# Fitting a minibinder to a ketosteroid isomerase-related protein

The site on this ketosteroid isomerase-related protein from Actinoplanes poses a mixed chemical problem. Its helices expose nonpolar side chains among charged and polar ones, while a neighboring β-strand offers backbone groups for hydrogen bonding. A binder must cover both surfaces and compensate for the water it displaces. All structures and binding effects described here are computed, and none has been measured.

Target sequence: MTDTRELIERFNAAWQRGDLATLSELLDEDVVYCPNAWDGPARTAHGRNAVIAVFAEQIGPTRTEQISHSPTERVGSGVTGQGSAGDSDAEEGGFGEGPVLGDVFASGERAVCEWQWQPAGDGTVLRGVDVYRVRDGRIVAKDVYGKITAPPPR

Starting binder sequence: PSKEAYKKIAERVKEILKENGIKVPDEVVEDSVKKISEEGEPIARFKTEDYSLSALKVDDSIYFEIEDSDKRIIIQFDENGEVVMLNVWRILKR

Here is the predicted structure of the unmutated complex.
């Protein structure tokens, strides 16, 4: 039996080093990924392929800068995917690194990992939690909750 | 994907690497495709001190994940060998 805490720790390590192949191995065929969205409805992905495609848009090794994103490649053009806390132009400065992942707390087939992220580079700290469900040594759900510090003025 | 789609994928990966100045031997690209297409492996990994390359078969999609000291590339191909997504990042140094 794979320990739930150990599974999520392996997932977090693969995420931080940008290891898409390992992430794919750790996901269940029917995994569900609910990324965080700060400015609109979150886009839920269903199934290993759909989740890996979203991860592929979000994941980068520590200290990266997106330089292009396109199904039809164009010089000098790039768009970072949306999802959890690892997205934004601010990563070039105060965000040269993605979110800081905390300890994993696990019980049975569930786990929680806290995180912090400084997207603006001005000392503003965003924080949240990733909630996981596992089954048979694989992740079946990753649900990201970013803490809203102030509601939008609209 | 068909044998023809995998051959198309291999050629496109080599082309993308060349366009981005990433030095991975053509034979490594060919071997990665062979492993996931002919040898039935869902993942093929190659790593040296100069680069890493992984090929993944996830359902009908093929992914390549390639990195050297300067750049990281992720490519997604559909079952016909057409590029669905191409992400390129520059690795920021300390």
């Amino acid at each position: 039996m794979t320990d739930t805490r150990e599974l999520i720790e392996r997932f977090n390590a693969a995420w931080q080093r940008g290891d898409l192949a390992t992430l794919s191995e750790l996901l269940d065929e029917d995994v569900v990924y609910c990324p965080n969205a700060w400015d609109g409805p979150a886009r839920t992905a269903h199934g290993r392929n759909a989740v890996i495609a979203v991860f592929a848009e979000q994941i980068g090794p520590t200290r990266t800068e997106q330089i292009s994103h396109s199904p039809t490649e164009r010089v000098g053009s790039g768009v970072t995917g949306q999802g959890s806390a690892g997205d934004s132009d601010a990563e070039e400065g105060g965000f040269g690194e993605g979110p800081v992942l905390g300890d994993v707390f696990a019980s049975g087939e569930r786990a929680v990992c806290e995180w912090q992220w400084q997207p603006a580079g001005d000392g503003t700290v965003l924080r949240g939690v990733d909630v996981y469900r596992v089954r048979d040594g694989r992740i079946v759900a990753k649900d990201v909750y970013g803490k809203i510090t102030a509601p939008p003025p609209r | 994907p068909s044998k023809e789609a995998y051959k198309k994928i291999a050629e496109r990966v080599k082309e993308i690497l060349k366009e981005n100045g990433i030095k991975v031997p053509d034979e490594v690209v060919e071997d990665s495709v062979k492993k996931i297409s002919e040898e039935g492996e869902p993942i093929a990994r190659f790593k040296t001190e100069d680069y890493s390359l992984s090929a993944l078969k996830v359902d009908d999609s093929i992914y390549f994940e390639i990195e050297d000291s300067d750049k990281r590339i992720i490519i997604q191909f559909d079952e016909n060998g057409e590029v669905v997504m191409l992400n390129v990042w520059r690795i920021l140094k300390r």

The 94-residue binder lays a β-sheet against the target's helices, and its fifth strand pairs with the target backbone from Glu65 to Ser70. Each round introduces mutations into the incumbent, the best binder so far, and is judged against it.

## Round 1

S61A+Y63W is expected to help. Both positions lie on the binder's third strand. Tyr63 packs on target Ile52 and Ala53; Trp63 extends this coverage to Leu20 and Ala56 and still hydrogen-bonds to Asn49, though it gives up the tyrosine's bonds to the target backbone. Ala61 loses the serine's bond to Asn49, while binder Asp59 gains one to that residue's backbone.

The larger indole plausibly buries more nonpolar surface, but this round cannot apportion the credit. Both mutations enter the incumbent.

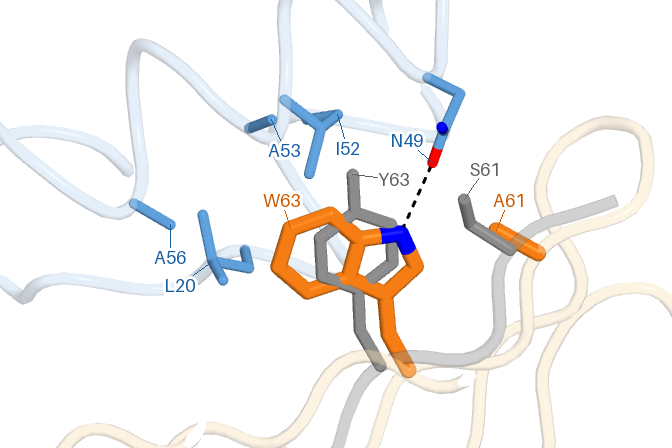
S61A+Y63W beside target Leu20, Asn49, Ile52, Ala53 and Ala56, with old side chains gray, new ones orange and target residues blue. Throughout, dashed lines are the polar contacts of just the one model drawn; only those that persist from model to model count as bonds in the text.

## Round 2

With W63F+L86N, the binder is less likely to bind, by the model. Phe63 retains target Ile52 and Ala53 but loses Leu20, Ala56 and the hydrogen bond to Asn49. On the fifth strand, Asn86 pairs with target Ser70 through the backbone just as leucine does. The smaller ring is the more visible suspect, although the mutations are not separated. Neither is kept.

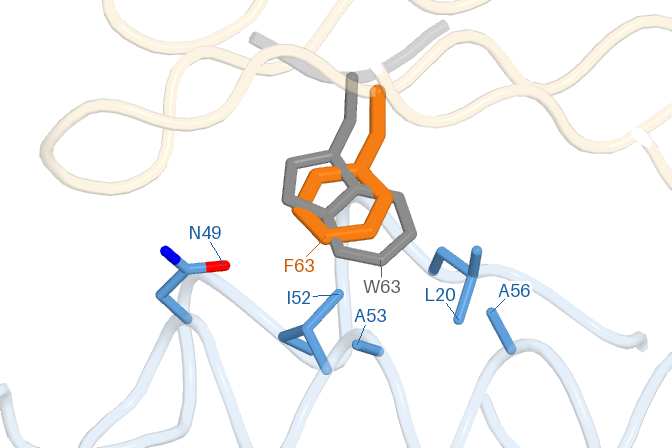
W63F beside target Leu20, Asn49, Ile52, Ala53 and Ala56.

## Round 3

V58H+R90N is expected to hurt badly. The model cannot place this variant on the target with confidence, so only the old contacts can be read. Val58, on the binder's second strand, rests against target Arg48 and Asn49. Arg90, on the fifth, pairs with the backbone of target Glu65, forms a salt bridge to its side chain and packs on Ile67. Histidine may crowd the first site, and asparagine cannot replace the charge at the second. The incumbent stands.

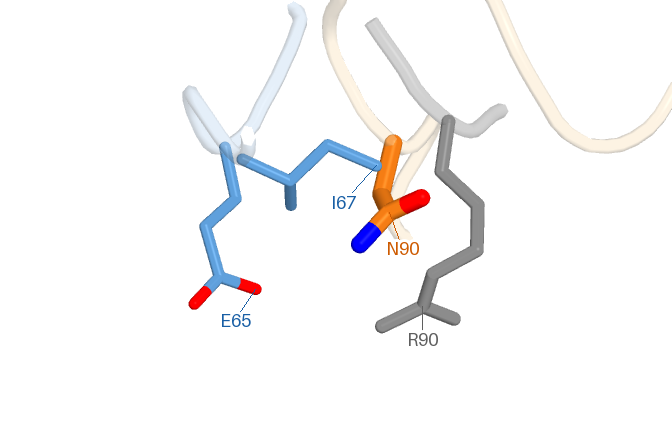
R90N with target Glu65 and Ile67.

## Round 4

By the model, M85T+L86A makes binding more likely. Met85, on the fifth strand, only grazes the target. Thr85 stays in light contact with target His69, Ser70 and Pro71, and Ala86 preserves the backbone pairing with Ser70. Binder Asn87 gains a hydrogen bond to target Glu57, while binder Arg45 loses its salt bridge to Glu25.

Shorter side chains may let the strand settle more comfortably, and threonine favors β structure, but both explanations are inferences. The pair is carried forward.

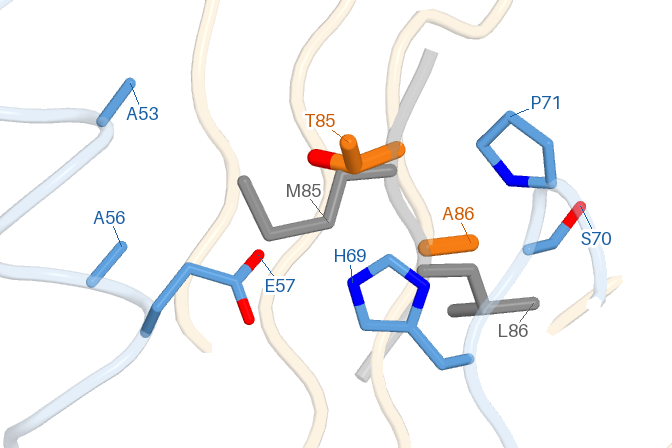
M85T+L86A near target Ala53, Ala56, Glu57, His69, Ser70 and Pro71.

## Round 5

D59Y+W63M is expected to hurt severely, and its placement is too uncertain to yield new contacts. In the incumbent, loop residue Asp59 and Trp63 both hydrogen-bond to target Asn49, and the indole covers Ile52, Ala53 and Ala56. A bulky tyrosine and a flexible methionine may dismantle this arrangement, though either could be mainly responsible. Both are discarded.

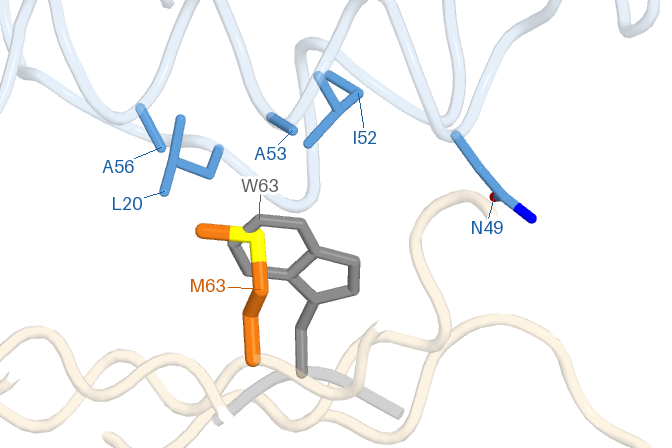
W63M with target Leu20, Asn49, Ile52, Ala53 and Ala56.

## Round 6

L92F leaves the binder less likely to bind, by the model. In the loop after the fifth strand, phenylalanine makes the same backbone bond to target Arg63 as leucine and packs on the same stretch, Arg63 to Glu65. These contacts do not explain the loss. Leu92 stays.

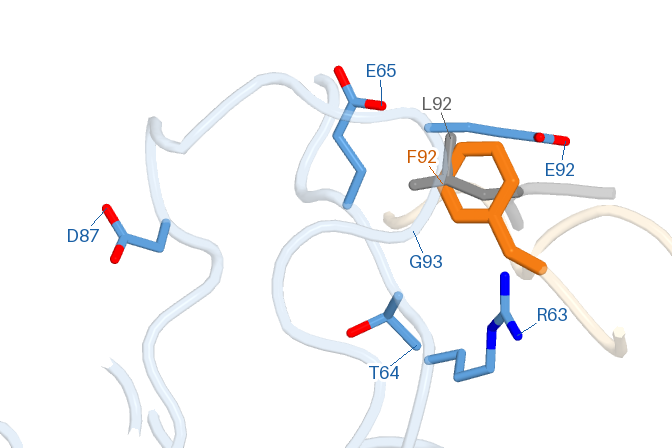
L92F near target Arg63, Thr64 and Glu65.

## Round 7

A61S+W63F is expected to hurt greatly. Restoring serine does not restore its original hydrogen bond to target Asn49, and Phe63 gives up both that partner and the packing on Ala56. Binder Asp59 also ends up near target Glu29, a like charge. A hydroxyl left without a target partner could compound the cost of the smaller ring. The incumbent is unchanged.

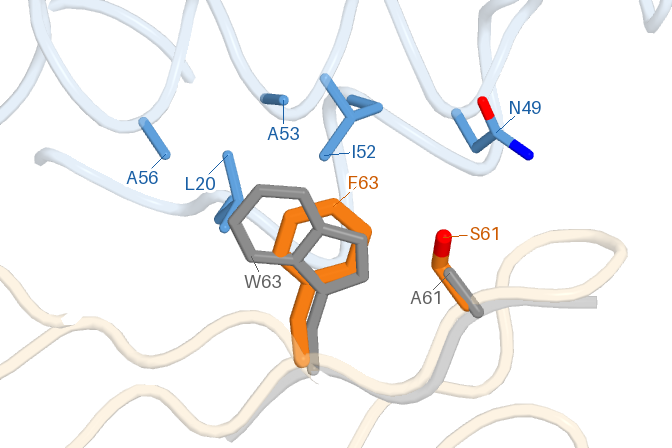
A61S+W63F beside target Leu20, Asn49, Ile52, Ala53 and Ala56.

## Round 8

V58F makes the binder much less likely to bind, by the model. The ring touches more of the target than valine does, adding Ser24 and Ile52 to Arg48 and Asn49. However, neighboring binder Asp59 loses its hold on Asn49 and approaches target Glu29.

The added bulk seems to displace the loop, which would also fit the histidine variant of round 3. More contact need not mean a better fit, and Val58 is retained.

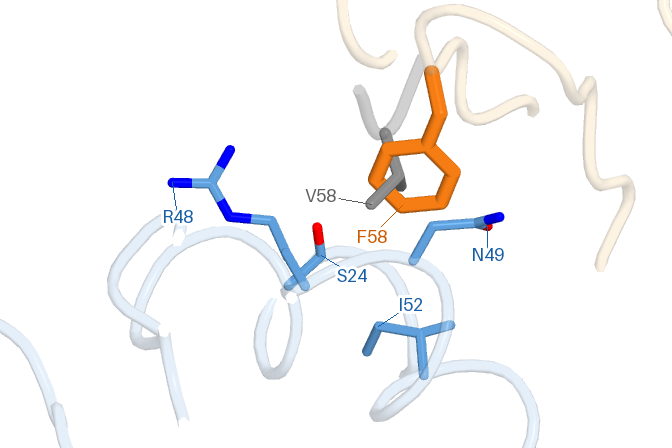
V58F among target Ser24, Arg48, Asn49 and Ile52.

## Round 9

W89H is expected to make little difference. Histidine lies along target Thr64, Glu65 and Gln66 just as tryptophan does. This polar stretch opposite the binder's fifth strand apparently has no particular need for a large indole. With no advantage to the change, Trp89 remains.

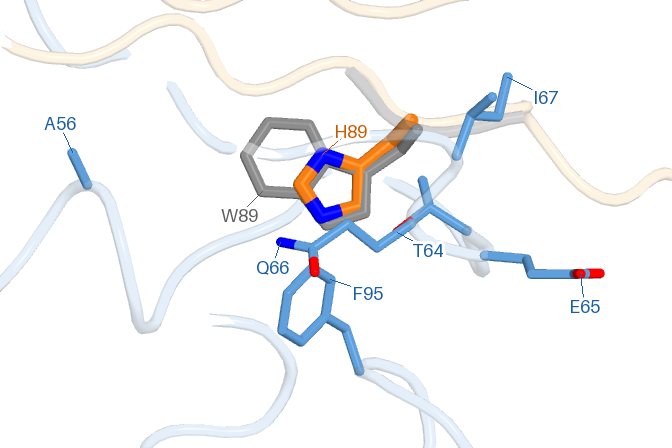
W89H near target Thr64, Glu65 and Gln66.

## Round 10

The model makes T85M+V88I less likely to bind. Methionine again only brushes the target. Ile88 adds packing on target Ser68 but loses the backbone hydrogen bond that Val88 makes to it, keeping the one to Ile67. Extra bulk may disturb the strand pairing, although reversing M85T could also contribute. Neither mutation is adopted.

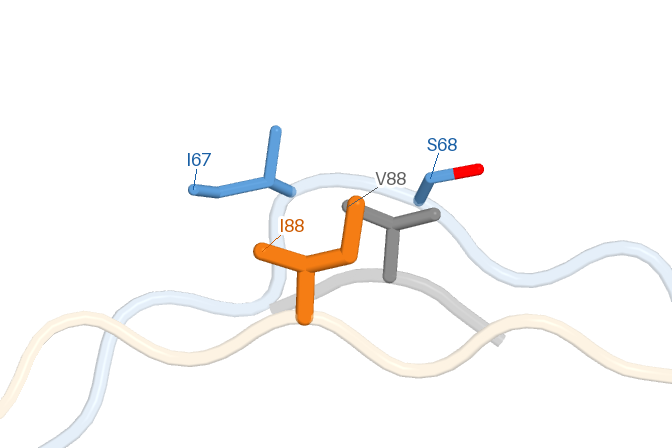
V88I against target Ile67 and Ser68.

## Round 11

N87F+I91V is expected to hurt. On the fifth strand, Asn87 hydrogen-bonds to target Glu57 and His69, whereas phenylalanine merely packs on Glu57. Val91 loses the isoleucine's contact with target Pro61 and only skims Arg63 and Thr64. Covering a carboxylate while removing its hydrogen-bond partner is probably costly, but the shorter residue at 91 may share the blame. The incumbent holds.

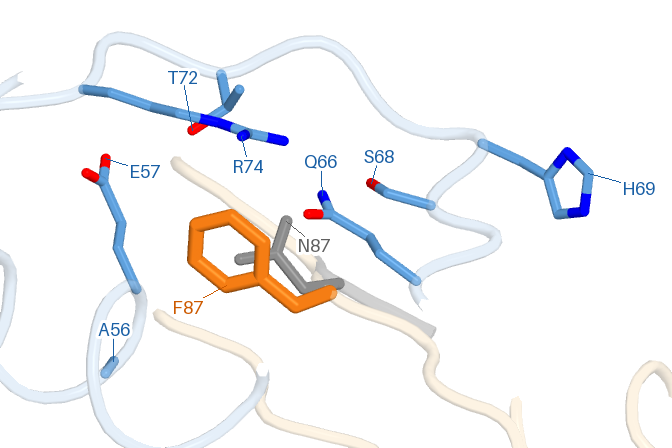
N87F near target Ala56, Glu57 and His69.

## Round 12

E65Q makes the binder more likely to bind, by the model. Binder Glu65, on the third strand, hydrogen-bonds to the backbone of target Leu20 but sits close to the negative charge of Asp19. Glutamine keeps that bond and adds one to the backbone of Gly18, which binder Arg72 releases.

The amide is nearly the same size as the carboxylate, carries no charge and can donate hydrogen bonds. Relief of repulsion is therefore a likely reason for the gain. Gln65 joins the incumbent.

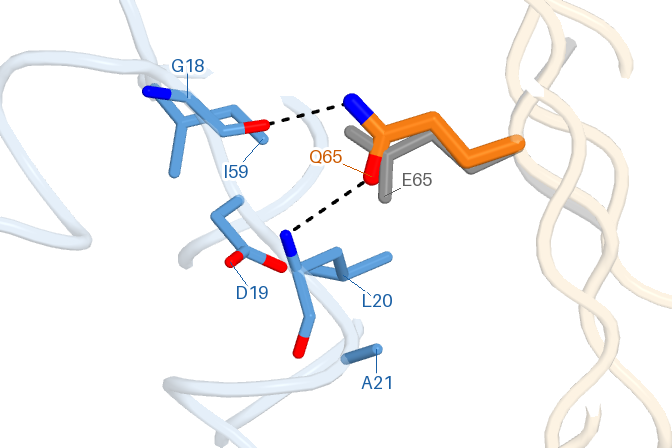
E65Q beside target Gly18, Asp19, Leu20 and Ala21.

## Round 13

Q76H+A86V is expected neither to help nor to hurt. Gln76, on the fourth strand, is only marginally in contact with target Asn49 and Ala53, and histidine just reaches Asn49. Val86 maintains the backbone bond to target Ser70, as every residue tried there does. That bond evidently needs no particular side chain. The pair is set aside.

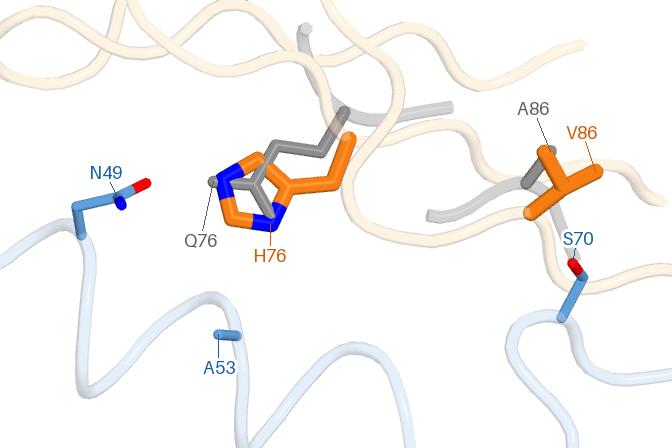
Q76H+A86V with target Asn49, Ala53 and Ser70.

## Round 14

With R90K+L92V, binding is about as likely as before, by the model. Yet neither new residue keeps a stable contact with the target, whereas Arg90 and Leu92 pair with the backbone of target Glu65 and Arg63 and pack nearby. The contacts do not account for so little change, though the result hints that this end of the binder is not critical. The incumbent stays.

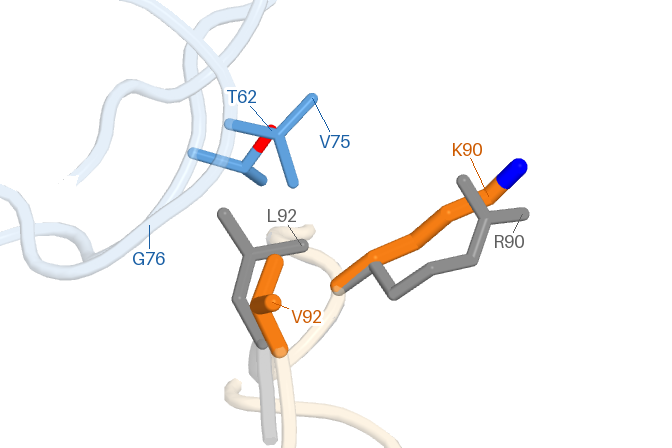
R90K+L92V near target Thr62, Val75 and Gly76, with the old binder superimposed on the new pose.

## Round 15

W63F on its own is expected to hurt. This time phenylalanine covers the same target residues as tryptophan: Leu20, Ile52, Ala53 and Ala56. What disappears is the hydrogen bond to Asn49, together with binder Asp59's bond to that residue's backbone.

This isolates the preference for tryptophan over phenylalanine. It suggests that the indole's value lies partly in its NH donor, which a phenyl ring lacks. Trp63 is retained.

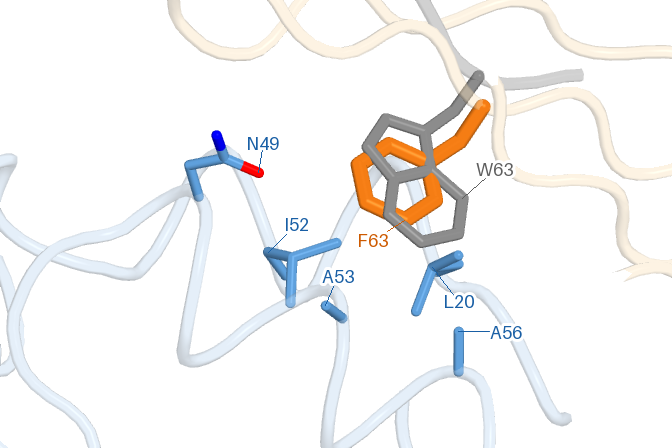
W63F beside target Leu20, Asn49, Ile52, Ala53 and Ala56.

## Round 16

R90N+L92Y is expected to have no clear effect. Asn90 loses the salt bridge and backbone pairing with target Glu65. Tyr92 still bonds to target Arg63 and packs on Glu65, but covers less than leucine does. Since R90N is tolerated here, V58H becomes the likelier cause of the loss in round 3, although the accompanying residues differ. Neither mutation is kept.

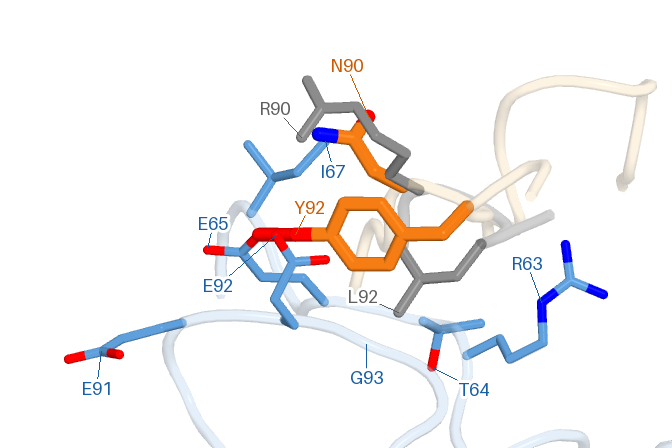
R90N+L92Y along target Arg63, Thr64, Glu65 and Ile67.

## Round 17

By the model, R90I is about as likely to bind as the incumbent. Isoleucine preserves the backbone bond to target Glu65 and the packing on Ile67, but cannot form the salt bridge. That bridge appears dispensable, perhaps because water competes for it, or because a new one between binder Arg94 and target Glu97 compensates. Arg90 remains.

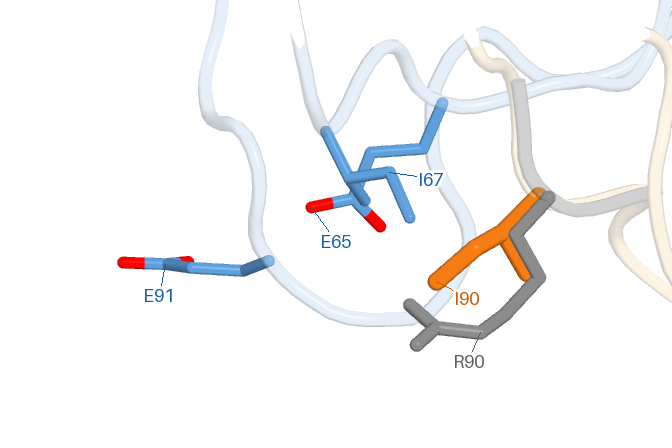
R90I with target Glu65, Ile67 and Glu91.

## Round 18

V58A+K93V is expected to leave binding essentially unchanged. Alanine still packs on target Arg48 and Asn49, and in the terminal loop Val93 reaches target Arg63, where lysine has no lasting contact. Unless the two effects cancel, position 58 accepts a smaller side chain far more readily than a larger one. The incumbent is retained.

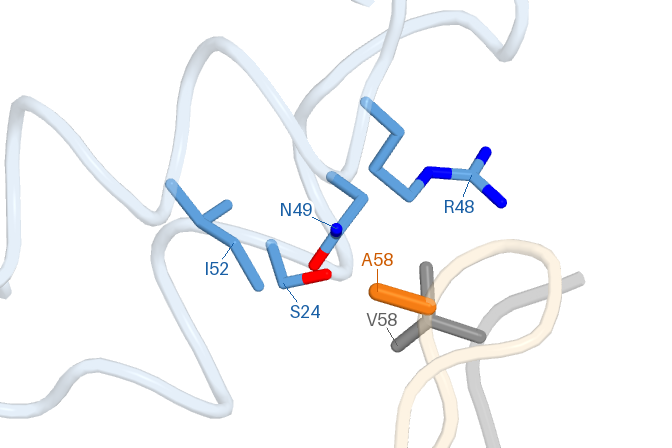
V58A among target Ser24, Arg48, Asn49 and Ile52.

## The resulting design

The best design is the incumbent from round 12, carrying S61A+Y63W+E65Q+M85T+L86A. It is much more likely to bind than the starting design, by the model, and its interface is predicted with confidence.

Final binder sequence: PSKEAYKKIAERVKEILKENGIKVPDEVVEDSVKKISEEGEPIARFKTEDYSLSALKVDDAIWFQIEDSDKRIIIQFDENGEVVTANVWRILKR

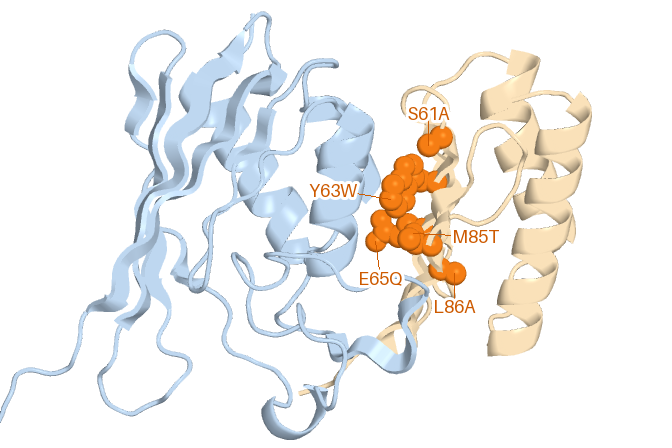
The final complex, with the target pale blue, the binder pale orange and side chains that differ from the start as orange spheres.

## What this target wants

On the helical face, the predictions favor tryptophan at binder position 63, covering target Leu20, Ile52, Ala53 and Ala56 while hydrogen-bonding to Asn49. They favor a small residue at 58, with Asp59 free to engage Asn49, and a neutral amide at 65 beside target Asp19. Alanine at 61 is favored in combination with Trp63. Binder Arg45 supplies a complementary charge to Asp19, although it was never varied.

Along the target's strand, the predictions favor intact backbone pairing through binder positions 86 and 88, with compact residues at 85, 86 and 88 and a hydrogen-bonding side chain at 87 facing target Glu57. These preferences come from paired mutations and are less certain. Positions 89 and 90 are permissive, and 92 accepts some replacements, though phenylalanine is disfavored.

The changes to avoid, by the model, are a ring at 58, a negative charge next to target Asp19, and nonpolar substitutions that strip target Asn49 or Glu57 of their hydrogen-bond partners.